Mutating an antibody Fv against a Nonomuraea DUF4351 protein

The target is a DUF4351 domain-containing protein from Nonomuraea, possibly just one domain of it: MATETYLYQSEYARSLIAKGEVRGEAESVLKLLSMRGIPVSDDARERVLSCGDVATLDAWLQRAIVVESAEELFA

The starting Fv is: VH: EVQLLESGGDLIQPGGSLRLSCAASGVTISKNRMSWVRQAPGKGLEWVSIILAQGMTFYADSVKGRFTISRDNSKNTLYLQMHSLRAEDTAVYYCARFTHRKDGTVWGKGTTVTVSS VL: DIVMTQSPSFLSASVGDRVTITCRASQGISRALAWYQQKPGKAPKLLIQAASTLRSGVPSRFSGSGSGTEFTLTISSLQPEDFATYYCQQGLVLPFTFGQGTKVEIK

The site combines the target's helical residues L32, M35, R36, Q62, R63, I65, V66 and E72 with its loop residues V67, E68 and A75. Antibody residues are marked HC (heavy chain) or LC (light chain) and numbered sequentially along each chain; unmarked residues belong to the target. Every structure and outcome here is computed, by predicting the complex and assessing its interface, and none is measured. Each variant is built on and compared with the current lead, initially the starting Fv.

1. What does HC D103→G do in CDR-H3? Predicted binding is essentially unchanged, and the starting Fv remains the lead. Neither side chain holds a steady target contact. Elsewhere, HC R101 adds contact with E68, including a hydrogen bond to its backbone, while HC L52 leaves R36.

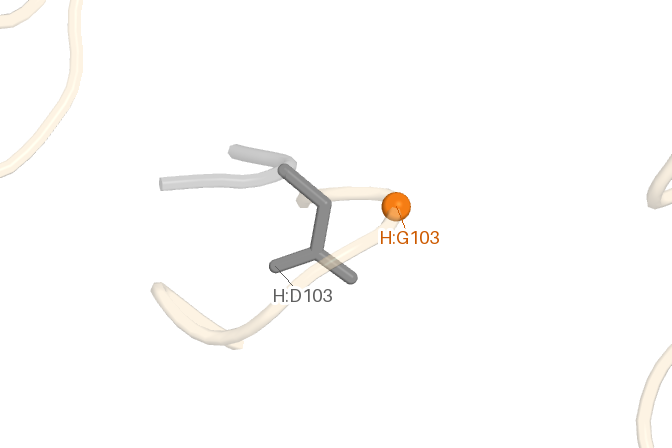
HC D103→G, with no target residue near enough to draw; close-ups show old side chains in gray, new ones in orange and target residues in blue. In every panel, a dashed line is a polar contact in that particular model; the text counts only contacts that most of the models share.

2. What about HC R33→K in CDR-H1 together with HC H100→R in CDR-H3? This variant is a better predicted binder and becomes the current lead. The lysine keeps arginine's salt bridge to E68 and hydrogen bond to the V66 backbone, and now rests against V66, though near the like-charged R36. HC R100 retains the backbone hydrogen bond to E68 and still lies against E72, without histidine's hydrogen bond to it. Positive charge plausibly suits these glutamates, but neither mutation can be credited alone.

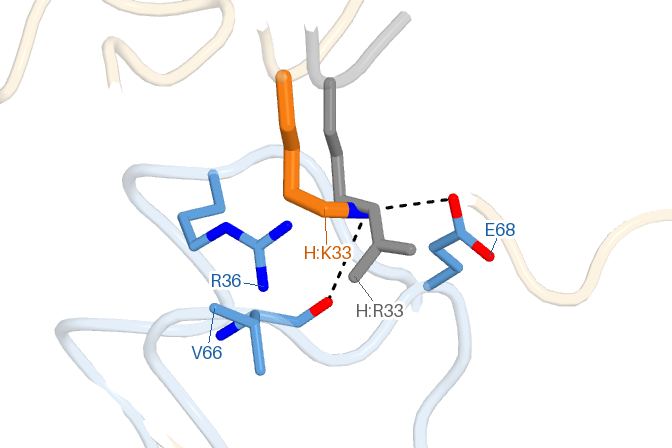
HC R33→K with target R36, V66 and E68.

3. How do HC M56→L in CDR-H2 and HC T99→S in CDR-H3 fare? The modelled interface deteriorates. Leucine scarcely reaches L32, where methionine nestled, and serine loses threonine's hydrogen bond to E68. The pose shifts, and HC R100 leaves E72 while new backbone hydrogen bonds form. Either conservative change could be responsible.

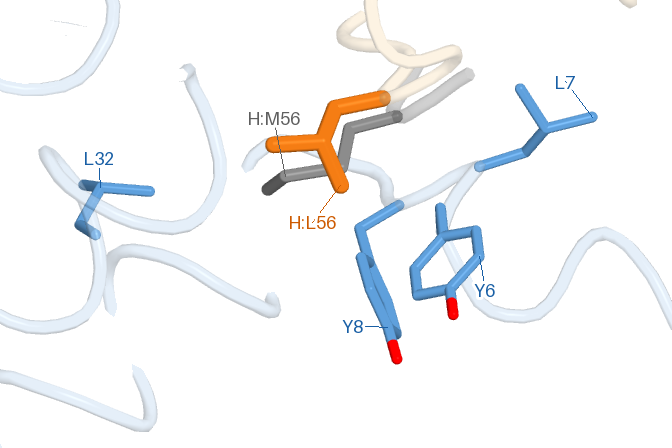
HC M56→L with target Y6, L7, Y8 and L32, the old binder laid onto the new pose.

4. Suppose we combine HC F98→L in CDR-H3 with LC F96→P in CDR-L3? The pair is predicted to impair binding. HC F98 only grazed E68, but LC F96 lay against V66, and neither replacement keeps a steady contact. HC K33 also loses its E68 salt bridge, and HC L52 leaves I65. Uncovering hydrophobic surface may be part of the cost.

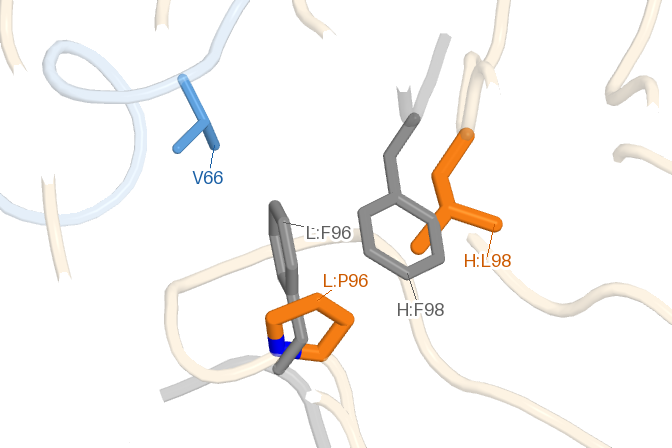
LC F96→P and HC F98→L with target V66.

5. What happens with HC L52→R in CDR-H2? It is a far poorer predicted binder. No reliable pose emerges, so the new contacts are unknown. Leucine sat against I65, and a long, positive side chain probably suits neither that greasy surface nor nearby R36.

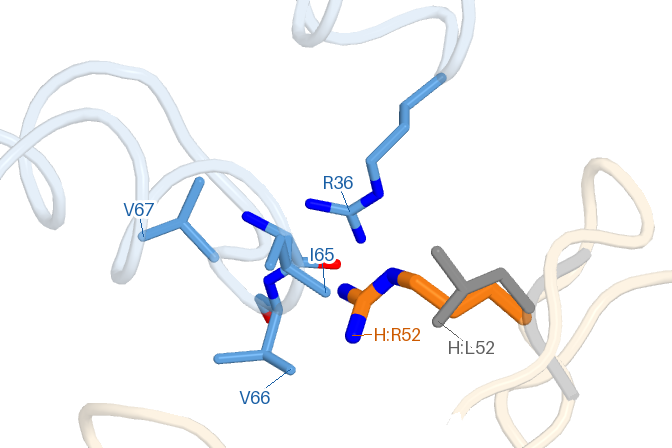
HC L52→R laid onto the earlier design's pose, with target R36, I65, V66 and V67.

6. And HC F58→V in CDR-H2 with LC V93→S in CDR-L3? The modelled interface deteriorates sharply. Valine hardly reaches I65, which the ring covered, and serine keeps Q62 but gives up R63. HC M56 also leaves L32, and HC R100 leaves E72. Both mutations shrink nonpolar side chains, which probably loosens the fit.

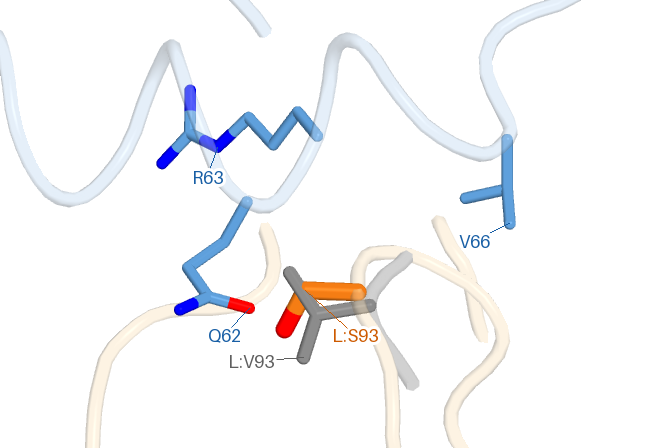
LC V93→S with target Q62, R63 and V66.

7. What does LC F96→W change? Predicted binding stays about level, and the current lead stands. Tryptophan lies against V66 as phenylalanine did, so the position seems to accept a larger aromatic ring without profiting from it.

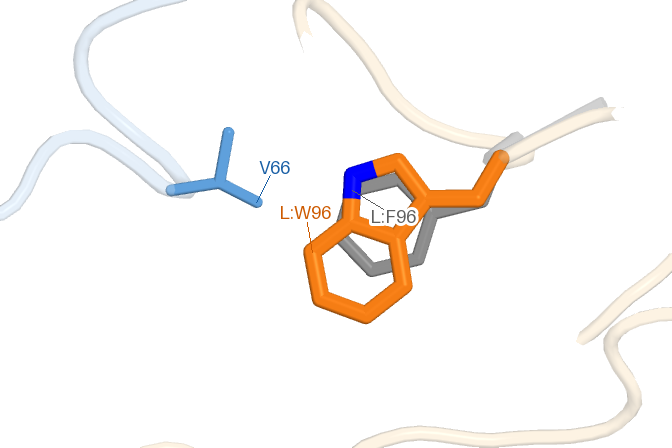
LC F96→W with target V66.

8. How does CDR-H2 take HC L52→I with HC M56→T? The result is a much poorer predicted binder. Isoleucine meets R36 instead of I65, and the short threonine loses L32. LC L94 also comes off I65, and HC R100 off E72. Both new residues branch close to the backbone, which may hinder their reach to the hydrophobic surface.

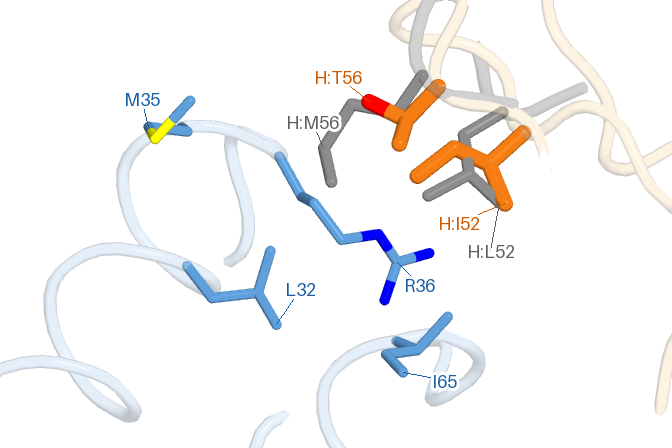
HC L52→I and HC M56→T with target L32, M35, R36 and I65.

9. What of HC F58→I alongside LC G91→Y in CDR-L3? Together they are predicted to impair binding severely. Isoleucine still meets I65, and tyrosine, like glycine, only brushes V66. The losses lie elsewhere: HC K33 leaves V66, LC L94 leaves I65, and HC R101 loses its E68 salt bridge. HC R100 gains contact with V67 and E68, apparently too little to compensate.

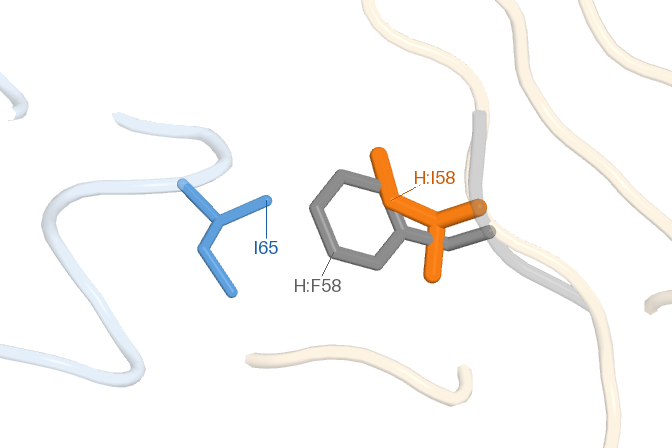
HC F58→I with target I65.

10. What follows from HC Q54→W in CDR-H2? The modelled interface deteriorates greatly. Glutamine lay against R36, whereas tryptophan spreads over L32, M35 and R36, and the pose shifts. The bulky ring may win its extra contact by displacing the antibody from a better fit.

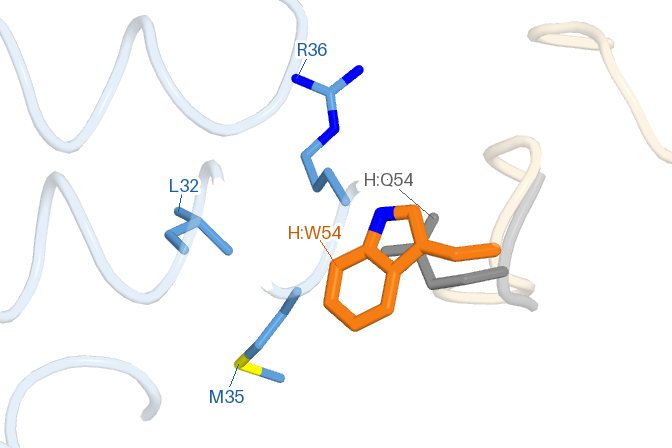
HC Q54→W with target L32, M35 and R36, the old binder laid onto the new pose.

11. What if we make HC K33→L? This variant is a poorer predicted binder. Leucine keeps contact with V66 and removes the positive charge beside R36, but it forms neither the E68 salt bridge nor the hydrogen bond to the V66 backbone. Those polar bonds appear to outweigh the repulsion.

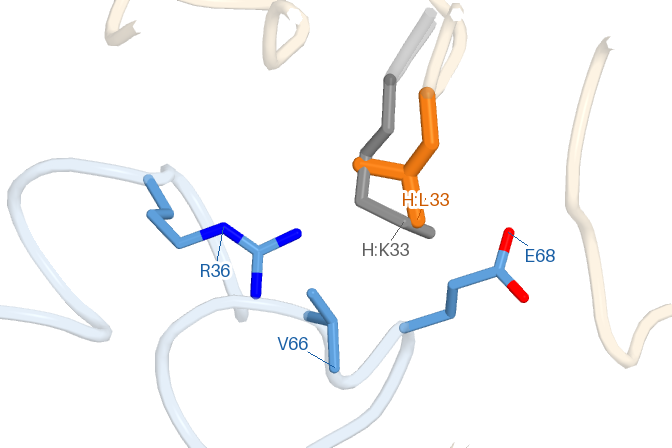
HC K33→L with target R36, V66 and E68.

12. Where does HC L52→M with LC L92→Y in CDR-L3 take us? To a far poorer predicted binder. Methionine stays on I65, and tyrosine stays on R63, adding a hydrogen bond through its own backbone. However, HC K33 moves from V66 toward E68, and HC R100 comes near the like-charged R63. That repulsion may contribute, though the contacts hardly explain so large a loss.

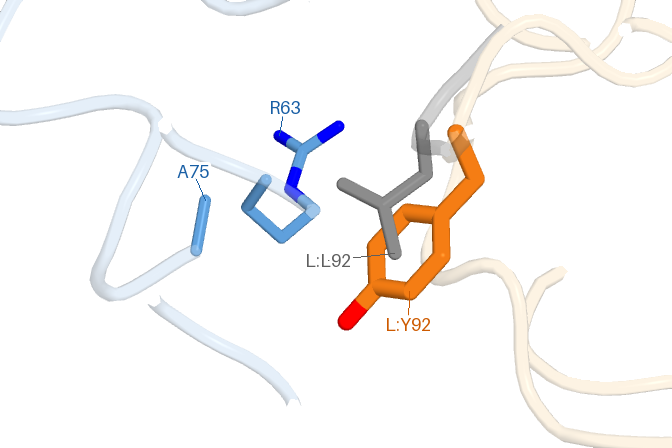
LC L92→Y with target R63 and A75.

13. What about HC L52→I paired with LC S30→F in CDR-L1? This pairing is predicted to impair binding greatly. Phenylalanine keeps serine's contact with A75 and adds R63, while isoleucine again trades I65 for R36. That recurring trade casts suspicion on isoleucine, although it is never tested alone.

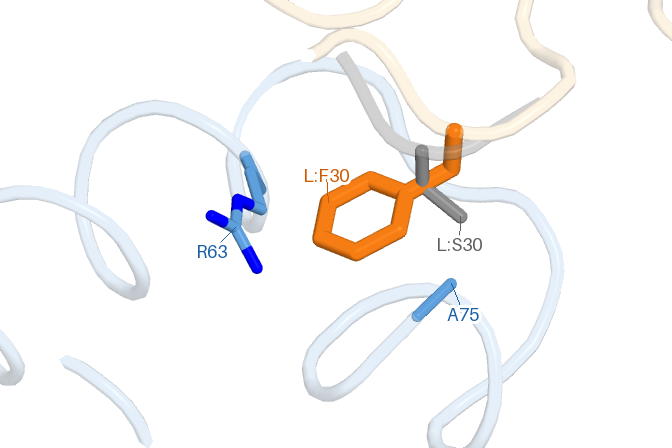
LC S30→F with target R63 and A75.

14. How do HC L52→H and LC L94→Y in CDR-L3 behave together? The modelled interface deteriorates drastically. The complex has no trustworthy pose from which to read contacts. Both leucines lay against I65, and LC L94 also against V66, so more polar, rigid rings may fit this patch badly.

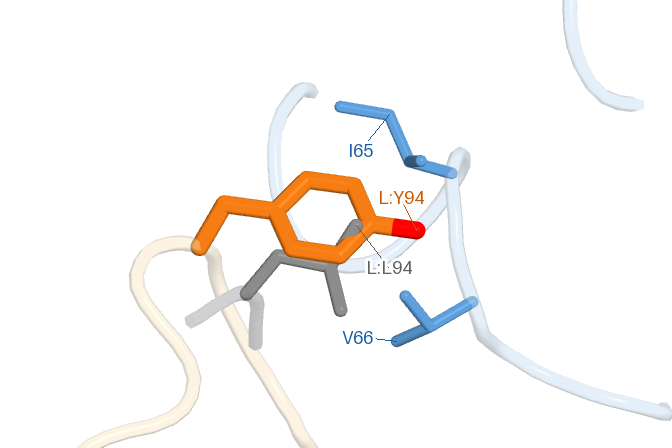
LC L94→Y with target I65 and V66.

15. What does LC G91→T do by itself? It makes a much poorer predicted binder. Threonine and glycine both merely skim V66, so the contacts offer no explanation. Since the variant with tyrosine here also fares badly, the loop may need glycine's small size or backbone freedom.

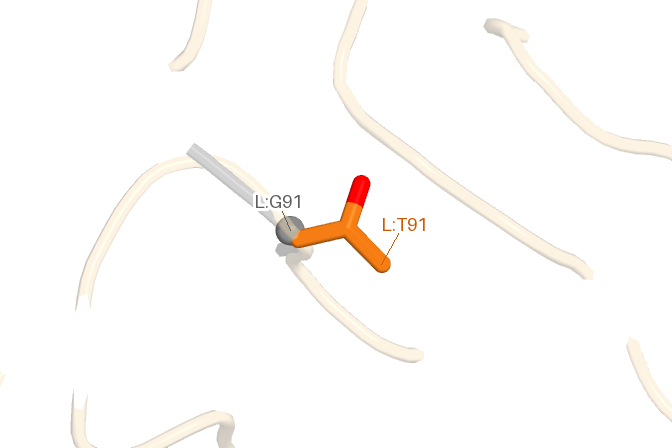
LC G91→T, with no target residue near enough to draw.

16. And HC F98→Y, which adds only a hydroxyl? It is predicted to impair binding. Either ring makes only glancing contact with E68, but HC K33 moves its packing from V66 to E68. The effect may be indirect, through the positioning of neighbouring side chains.

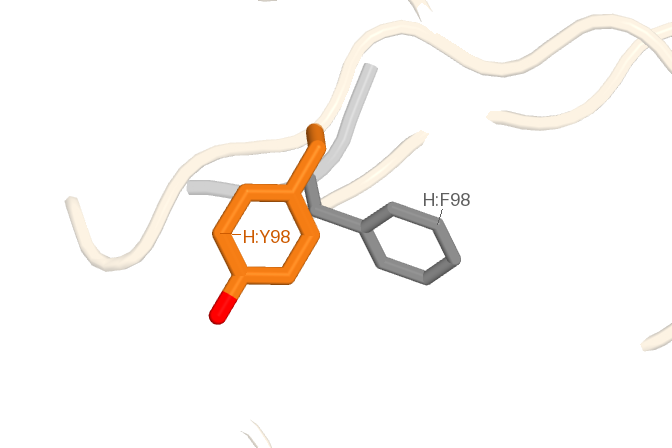
HC F98→Y, with no target residue near enough to draw.

17. What does HC L52→H do alone? The modelled interface deteriorates, though less than when LC L94→Y accompanies it. Histidine keeps I65, hydrogen bonds to its backbone and reaches R36, while HC M56 gains M35. These added contacts do not explain the loss; burying a polar ring may cost more than they return.

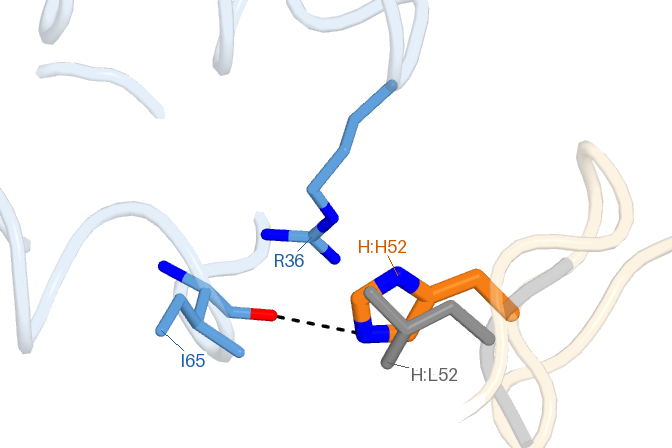
HC L52→H with target R36 and I65.

18. What comes of LC A32→I in CDR-L1? It is predicted to improve binding, and the variant becomes the current lead. Alanine made no steady contact, whereas isoleucine reaches E72. HC R100 gains a salt bridge to E68, and LC L92 gains contact with A75. The larger side chain probably fills spare room and steadies its neighbours.

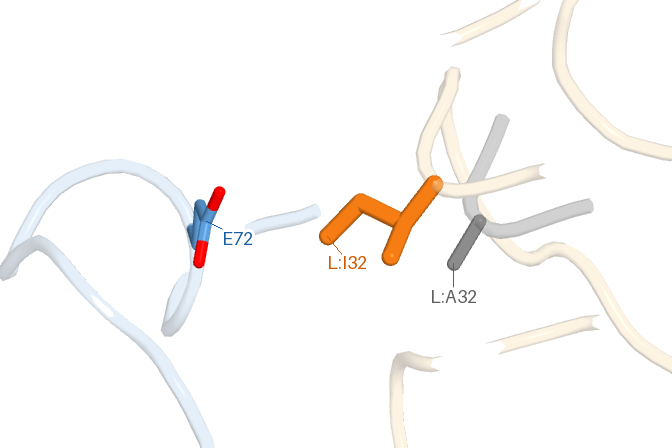
LC A32→I with target E72.

The best design overall carries HC R33→K, HC H100→R and LC A32→I. It is a far better predicted binder than the starting Fv, with a confidently modelled interface: VH: EVQLLESGGDLIQPGGSLRLSCAASGVTISKNKMSWVRQAPGKGLEWVSIILAQGMTFYADSVKGRFTISRDNSKNTLYLQMHSLRAEDTAVYYCARFTRRKDGTVWGKGTTVTVSS VL: DIVMTQSPSFLSASVGDRVTITCRASQGISRILAWYQQKPGKAPKLLIQAASTLRSGVPSRFSGSGSGTEFTLTISSLQPEDFATYYCQQGLVLPFTFGQGTKVEIK

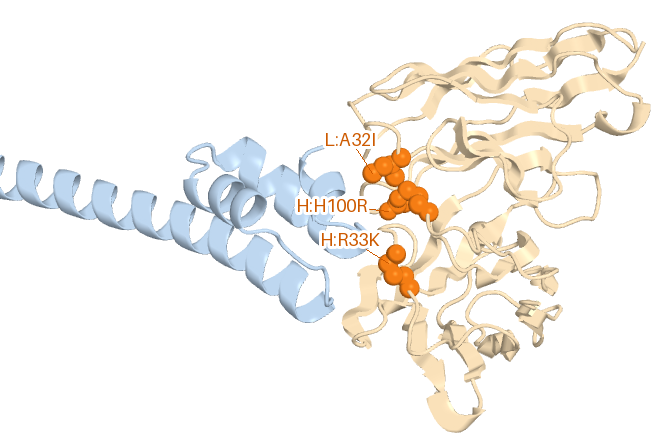
The whole final complex, with the target pale blue, the binder pale orange and side chains that differ from the start as orange spheres.

So what does this target want from a binder? The predictions favor nonpolar cover over its hydrophobic residues: HC L52 and HC F58 on I65, LC L94 on I65 and V66, phenylalanine or tryptophan at LC 96 on V66, and the long HC M56 on L32. Among these, only HC 52 and LC 96 are tested singly, so the other preferences are less certain.

Around the glutamates, they favor positive charge and hydrogen bonding. HC K33 forms a salt bridge with E68, HC T99 hydrogen bonds to it, and HC R100 bridges both E68 and E72 in the final model. LC I32 adds nonpolar bulk against E72, while LC L92 and LC V93 lie along R63.

The predictions argue against charged or polar replacements at HC 52, losing the charge at HC 33, tryptophan at HC 54, tyrosine at HC 98 and larger residues in place of LC G91. Extra contacts alone are a poor guide: the predicted gains come where the hydrophobic cover and the pairing with E68 both survive.